Tuning a nanobody against a cyclin-dependent kinase regulatory subunit

A histidine sits on a strand of the cyclin-dependent kinase regulatory subunit, its polar ring amid nonpolar side chains and loops bearing tyrosines and acids. This patch of a eukaryotic cell-cycle protein is the site for our nanobody. All the structures and binding effects here come from computation, not measurement.

Target: MSHKQIYYSDKYDDKEFEYRHVMLPKDIAKLVPKTHLMSESEWRNLGVQQSQGWVHYMIHEPEPHILLFRRPLPKKPKK

Starting nanobody: QVQLVESGGGSAQPGGSLRLSCAVSGSSILIAIIGWFRQAPGKQRELVARIHGFPETINYADSVKGRFTISRDNGWNTVYLQSNSLKPEDSAVYYCNVYPLFRSLPGNGEYWGQGTQVTVSS

Predicted structure:
Amino acid sequence: MSHKQIYYSDKYDDKEFEYRHVMLPKDIAKLVPKTHLMSESEWRNLGVQQSQGWVHYMIHEPEPHILLFRRPLPKKPKK
Amino acid sequence: QVQLVESGGGSAQPGGSLRLSCAVSGSSILIAIIGWFRQAPGKQRELVARIHGFPETINYADSVKGRFTISRDNGWNTVYLQSNSLKPEDSAVYYCNVYPLFRSLPGNGEYWGQGTQVTVSS
């Protein structure tokens, strides 16, 4: 798949966290650090635009261009 | 581009087991939620089990907890439903479903399998 923009997945959740994946174009994906999980300033510098609280929490090596984010659920379930 | 091939349905005795398989091509666990649904005659289609990306999150219907296990084989891109301790009430058409996490990606949509019949004798 070849694309030139950043795509944002729908969110999903378990009992504790909500999750979102962000797909980067190949040119931007080359800039993703391989040695550490990104801070908020680092992934914002790549062009990722999302609300506060999202944490880059793991790397899936076979598809490093897809970033994995999570944040704690609010006290009430989302509808 | 997404294709689903279901297998493993059939007849079982009460207390028996069946292993349903859904081979998924054109998708990955990072871009889709994969699940099993079922529909008995005269009833609404209901969720049986689903499995989400990373971390892997799994949901089961209460009626199958402890008896059914959803799993996947990353090397084969296949999702399984191991259905143990089968009861006549489990008789239904079982459907594999792929629900897209990236709805705005070109060619990415929701897909359903053709369904496979599970019949547990009474």
């Amino acid at each position: 798949m070849s694309h030139k923009q950043i795509y944002y997945s729908d969110k999903y959740d378990d009992k504790e966290f909500e999750y979102r994946h962000v797909m980067l174009p190949k040119d931007i994906a080359k800039l993703v650090p391989k040695t550490h999980l990104m801070s908020e300033s680092e992934w914002r510098n790549l062009g990722v635009q999302q609300s506060q609280g999202w944490v880059h929490y793991m790397i899936h090596e076979p598809e490093p261009h897809i970033l994995l984010f999570r944040r704690p659920l609010p006290k009430k379930p989302k509808k | 581009q997404v294709q689903l091939v279901e297998s493993g349905g059939g007849s079982a005795q009460p207390g028996g087991s069946l292993r349903l398989s859904c081979a998924v091509s054109g998708s990955s666990i990072l871009i889709a939620i994969i699940g099993w649904f079922r529909q008995a005659p005269g009833k609404q289609r209901e969720l049986v089990a689903r499995i989400h990306g990373f971390p892997e999150t799994i949901n089961y219907a209460d009626s199958v907890k402890g008896r059914f296990t959803i799993s996947r084989d990353n090397g084969w891109n296949t999702v399984y439903l191991q259905s143990n301790s089968l009861k006549p009430e489990d008789s239904a058409v079982y459907y594999c479903n792929v629900y897209p996490l990236f709805r705005s990606l070109p060619g990415n949509g929701e897909y359903w399998g053709q369904g496979t019949q599970v019949t547990v004798s009474s």

Numbering is sequential along each chain, not by an antibody scheme. The histidine is the target's H21, which the binder initially touches with L30 of CDR1 and F102 of CDR3, while CDR2 lies against the target's Y12, Y57 and M58. Each step mutates the binder and is compared with the incumbent, the best design so far.

1. What do L30->F / G53->S do in CDR1 and CDR2? Predicted binding is weaker. L30 packs against the target's H21, H60, E63 and I66, with a backbone hydrogen bond to H21; phenylalanine keeps only H60, perhaps because its rigid ring fits poorly. S53 makes no lasting contact, and the binder's F54 loses its hydrogen bond to the target's Y57.

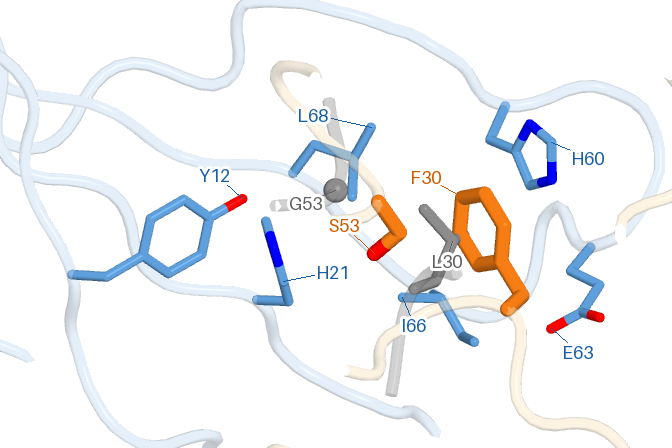
L30->F / G53->S near the target's Y12, H21, H60 and I66, with old side chains gray, new ones orange and target residues blue. In every panel, a dashed line is a polar contact in that particular model; the text follows the consensus of the predictions, so the two can differ.

2. How does F54->Y / L101->I fare? It scores below the incumbent. F54 rests on the target's M58 and H60 and hydrogen-bonds through its backbone to Y12 and Y57, while L101 pairs backbones with the target's D10. The variant cannot be placed reliably, so the effects of the added hydroxyl and the shifted branch are unknown.

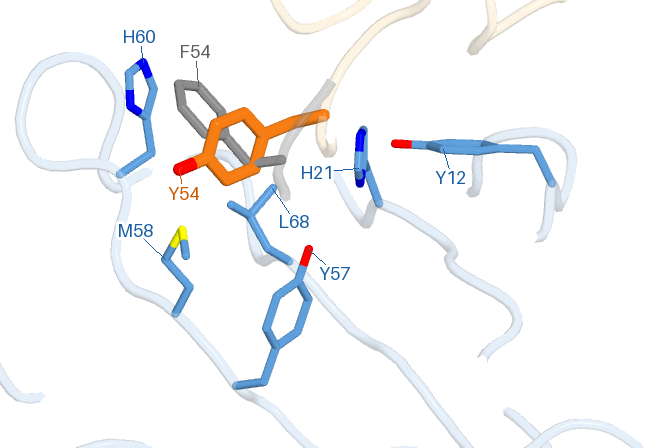
F54->Y beside the target's Y12, Y57, M58 and H60.

3. What about S28->N / Y99->W? Predicted binding is reduced. S28 in CDR1 hydrogen-bonds to the target's E63, whereas Y99 in CDR3 has no regular partner. Both side chains grow, but the resulting complex is too uncertain for contacts to explain the loss.

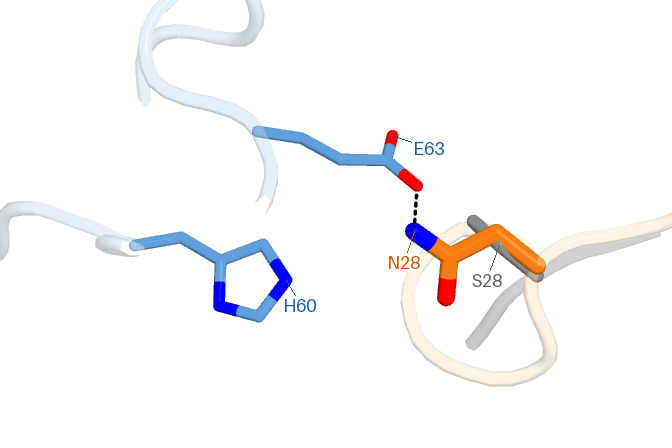
S28->N with the target's H60 and E63.

4. What follows from F54->P / S104->N / L105->R? The design scores far below the incumbent and has no dependable binding position. Proline removes the ring lying on the target's M58 and constrains the backbone. Arginine brings charge where L105 packs on the target's Y7 and M23. Either could be costly; S104 only grazes Y7.

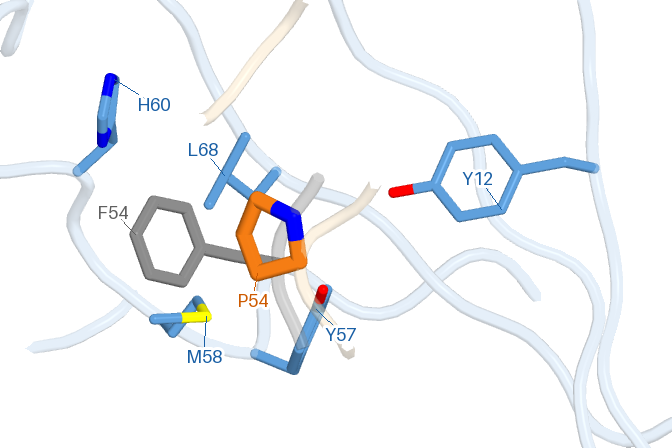
F54->P near the target's Y57, M58 and H60.

5. Where does S28->P / L105->I lead? The modelled interface deteriorates. I105 keeps leucine's contacts with the target's Y7 and M23. P28 touches the target's E63 but has no hydroxyl to bond with it, and nearby L30 lets go of the target's H21 and I66. The visible losses lie in CDR1, though neither mutation is tested alone.

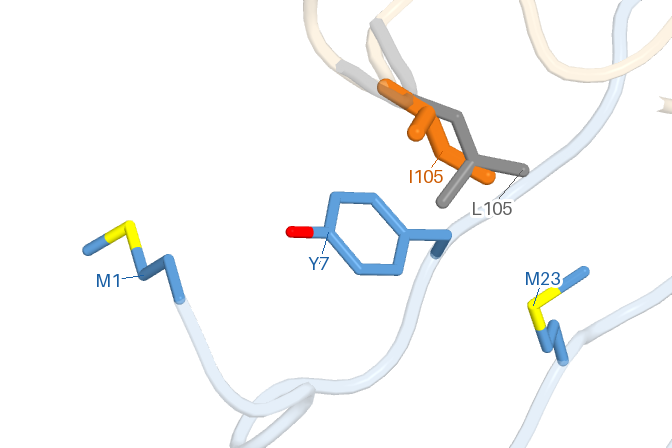
L105->I alongside the target's Y7 and M23.

6. How does CDR3 respond to R103->L / S104->N / L105->V? Predicted binding weakens. Leucine cannot reproduce R103's salt bridge to the target's D10, and valine has less reach than L105 toward its Y7 and M23. These explanations are tentative, since the new arrangement is unresolved.

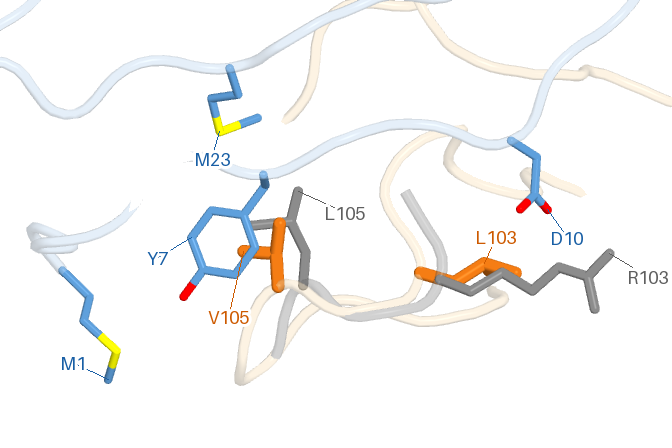
R103->L / L105->V with the target's Y7, D10 and M23.

7. What is the effect of L101->K / F102->M? Predicted binding is much weaker, with no trustworthy model of the complex. F102 spreads over the target's Y7, Y8, S9, H21, V22 and M23, a surface that flexible methionine may cover less well. Lysine simultaneously puts a charge at the position that pairs backbones with the target's D10.

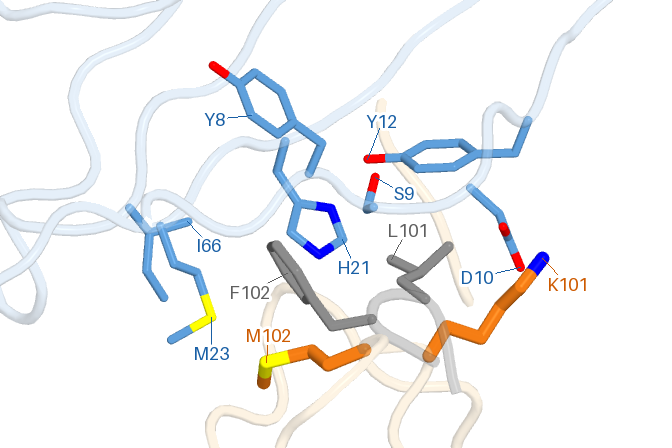
L101->K / F102->M among the target's S9, D10, H21 and M23.

8. And L30->V / F54->H / R103->L, one mutation in each CDR? This scores well below the incumbent. It shortens the side chain on the target's H21 and I66, makes the ring on M58 more polar, and removes the charge facing D10. No reliable placement emerges to apportion the damage.

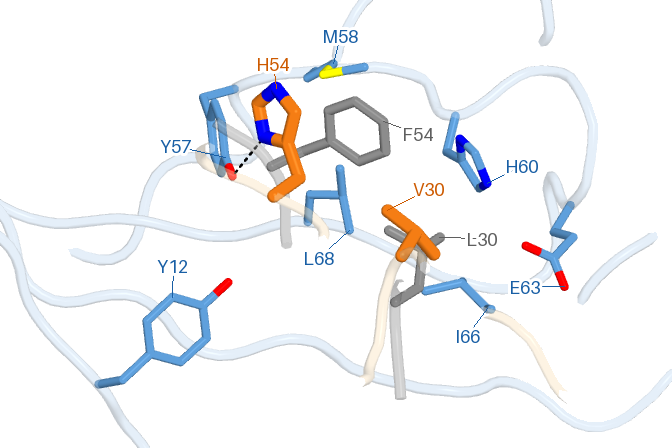
L30->V / F54->H near the target's M58, H60 and I66.

9. What happens with H52->A / T57->V in CDR2? Predicted binding is stronger, and this becomes the incumbent. A52 still touches the target's Y12. Where T57 meets only the target's D14, valine also reaches Y12 and Y19. Trimming the histidine and swapping a hydroxyl for a methyl may together suit those aromatic rings. The binder's F54 gives up its hydrogen bond to Y12 and its packing on H60.

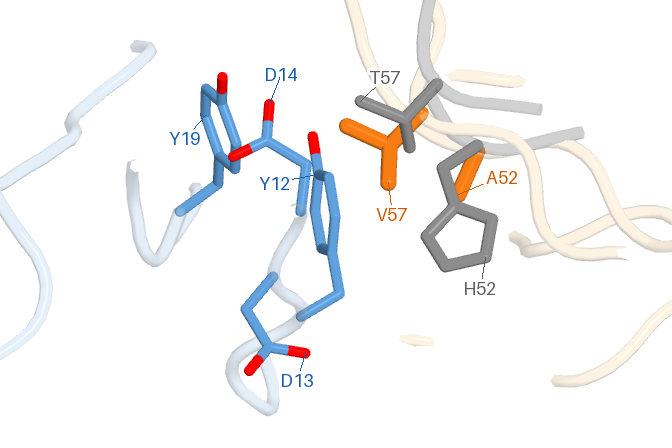
H52->A / T57->V beside the target's Y12, D14 and Y19.

10. What does F54->I / R103->K make of this design? Predicted binding is reduced. Isoleucine keeps the target's Y57 and M58 and adds H60 and L68, but lysine, shorter than arginine, loses the salt bridge to D10. The binder's Y99 gains a hydrogen bond to that aspartate, while S28 and L30 lose theirs to the target's E63 and H21.

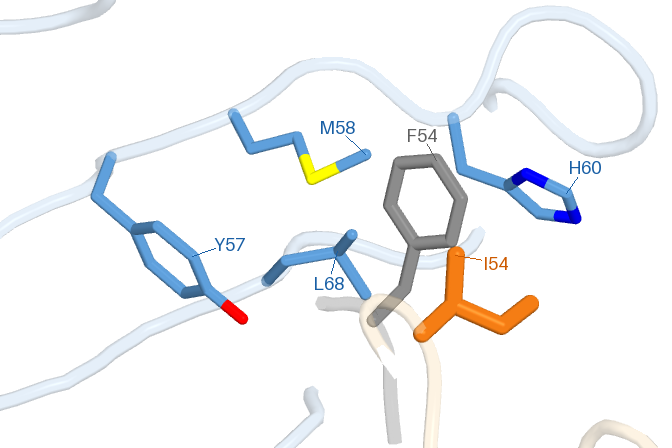
F54->I with the target's Y57, M58, H60 and L68.

11. How does I31->L / F54->I / R103->K compare? It scores below the incumbent. In CDR1, L31 packs on the target's I66, which I31 only brushes, and I54 adds a backbone hydrogen bond to the target's Y12. Again, however, K103 scarcely meets the target's D10, and the same CDR1 hydrogen bonds disappear.

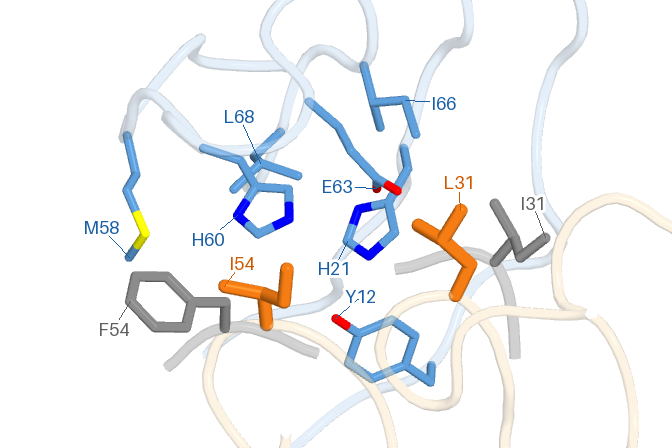
I31->L / F54->I near the target's Y12, H60, I66 and L68.

12. What comes of L30->D / Y99->L / S104->D? The modelled interface deteriorates sharply. D30 hydrogen-bonds to the target's H60, but abandons leucine's packing on H21, I66 and L68 and sits close to negatively charged E63. Repulsion and lost nonpolar contact are plausible causes. Positions 99 and 104 make little contact before or after.

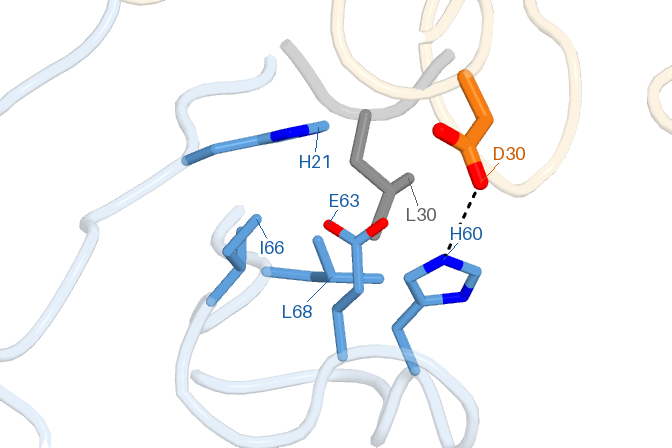
L30->D among the target's H21, H60, E63 and I66.

13. What is the result of F54->I / E56->G / R103->K? Predicted binding is improved, and all three mutations carry forward. I54 packs on the target's M58 and H60, and K103 keeps the salt bridge to D10. Only E56->G separates this from step 10, so it makes the difference in this background. Neither residue at 56 has a stable target contact; glycine may ease the loop's shape, or help by removing a negative charge near an acidic site.

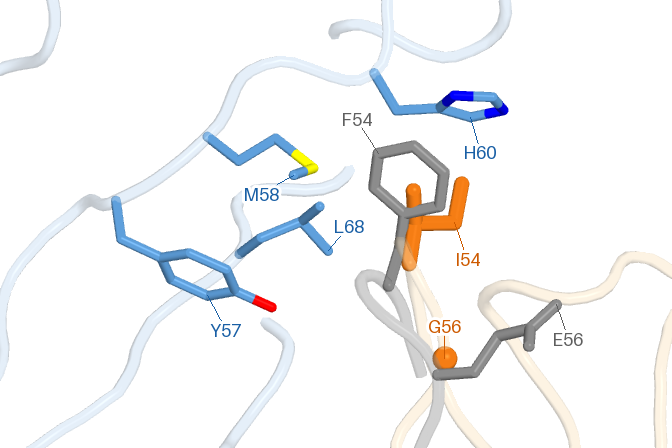
F54->I / E56->G with the target's Y57, M58, H60 and L68.

14. How about G53->S / S104->Y / P106->L? The design scores below the incumbent. Y104 packs on the target's Y7, which serine only skims, but L106 loses proline's contact with that same ring. S53 again finds no partner, and the binder's S28 and L30 lose their hydrogen bonds. Glycine and proline may help shape their loops, though neither is isolated here.

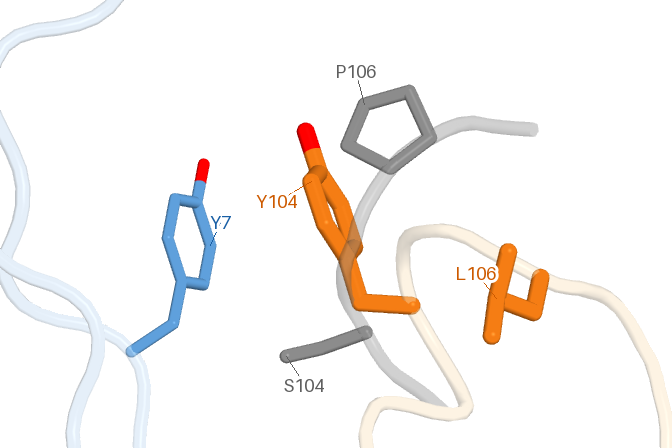
S104->Y / P106->L beside the target's Y7.

15. What do I31->M / I34->V change in CDR1? The modelled interface improves, giving a new incumbent. The longer M31 packs on the target's I66, while position 34 stays off the interface. Elsewhere, the binder's R50 forms a salt bridge with the target's D13, and I54 reaches H21 and L68. S28 and L30 lose their hydrogen bonds here too, so that loss alone need not sink a design.

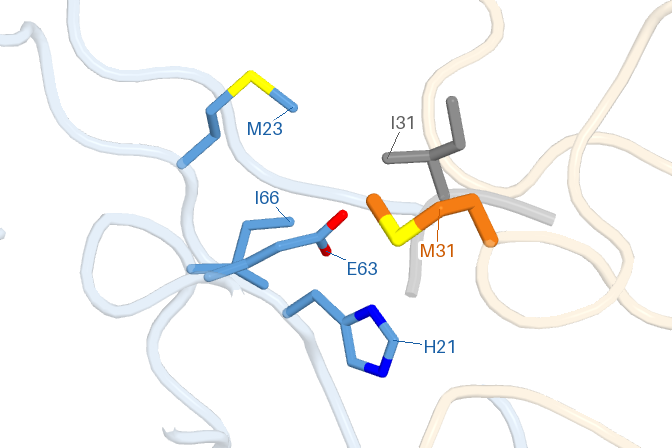
I31->M near the target's H21, M23 and I66.

16. Where does I54->L / L101->F / S104->F land? Far below the incumbent. L54 retains the target's H21, H60 and L68. F101 still packs on its Y12 and H21 and adds S9, but loses the backbone hydrogen bond to D10, perhaps because the ring displaces the loop. F104 finds no consistent contact, and the binder's P55 leaves Y12.

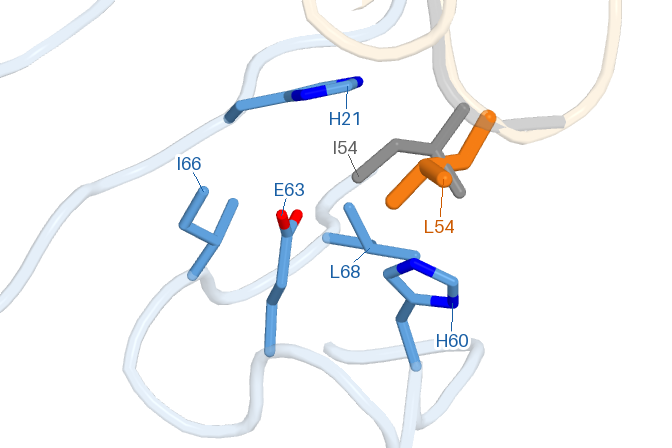
I54->L with the target's H21, H60 and L68.

17. What does I54->L / F102->M bring? Predicted binding is greatly reduced. L54 adds the target's I66 and a backbone hydrogen bond to H21. M102 keeps the target's Y7, S9 and M23 but loses Y8 and H21, and the binder's L105 slips off Y7. The missing ring is a likely cause, as in step 7, although L54 is also shared with step 16.

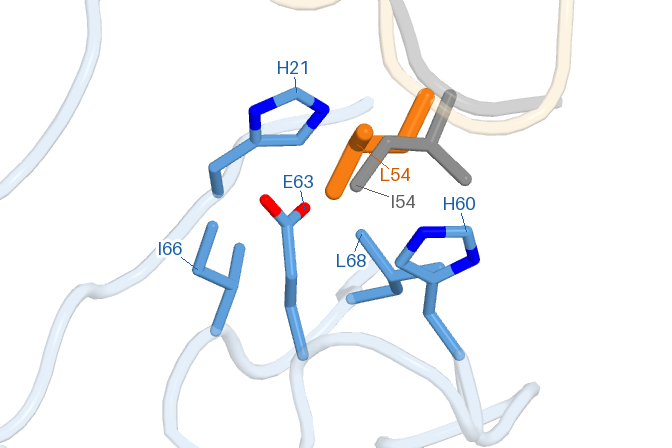
I54->L among the target's H21, H60, I66 and L68.

The best design comes from step 15 and carries I31->M / I34->V / H52->A / F54->I / E56->G / T57->V / R103->K. It scores far above the start, and its interface is modelled with confidence.

Final nanobody: QVQLVESGGGSAQPGGSLRLSCAVSGSSILMAIVGWFRQAPGKQRELVARIAGIPGVINYADSVKGRFTISRDNGWNTVYLQSNSLKPEDSAVYYCNVYPLFKSLPGNGEYWGQGTQVTVSS

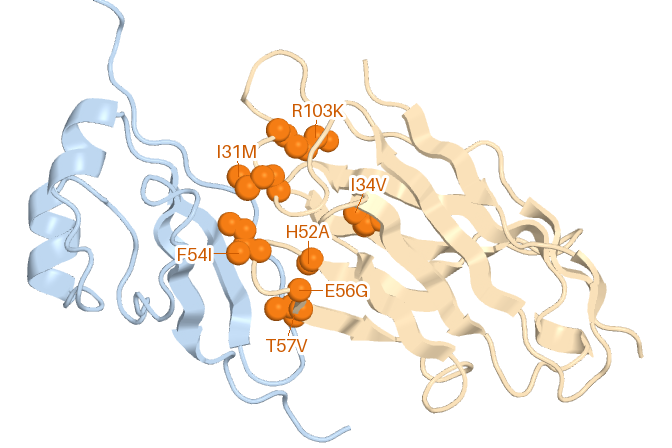
The final complex, with the target pale blue, the binder pale orange and side chains that differ from the start as orange spheres.

What does this target want? The predictions favor a CDR3 with aromatic F102 across the target's Y7, Y8, S9, H21 and M23, nonpolar L105 on Y7 and M23, and L101 pairing backbones with D10, which also accepts a hydrogen bond from the binder's Y99. In CDR2, they favor compact nonpolar A52, P55 and V57 around the target's Y12, and I54 on its H21, H60 and L68, accompanied by glycine at 56. The binder's R50 and N59 supply polar partners for the target's D13, while M31 reaches its I66.

The predictions argue against an acid at binder position 30 near the target's E63, and against replacing L101 or F102, leucine at 54, or removing the positive charge at 103, although K103 is not among the final contacts. Those warnings all come from combined mutations, so they are firmer for the combinations than for any single residue.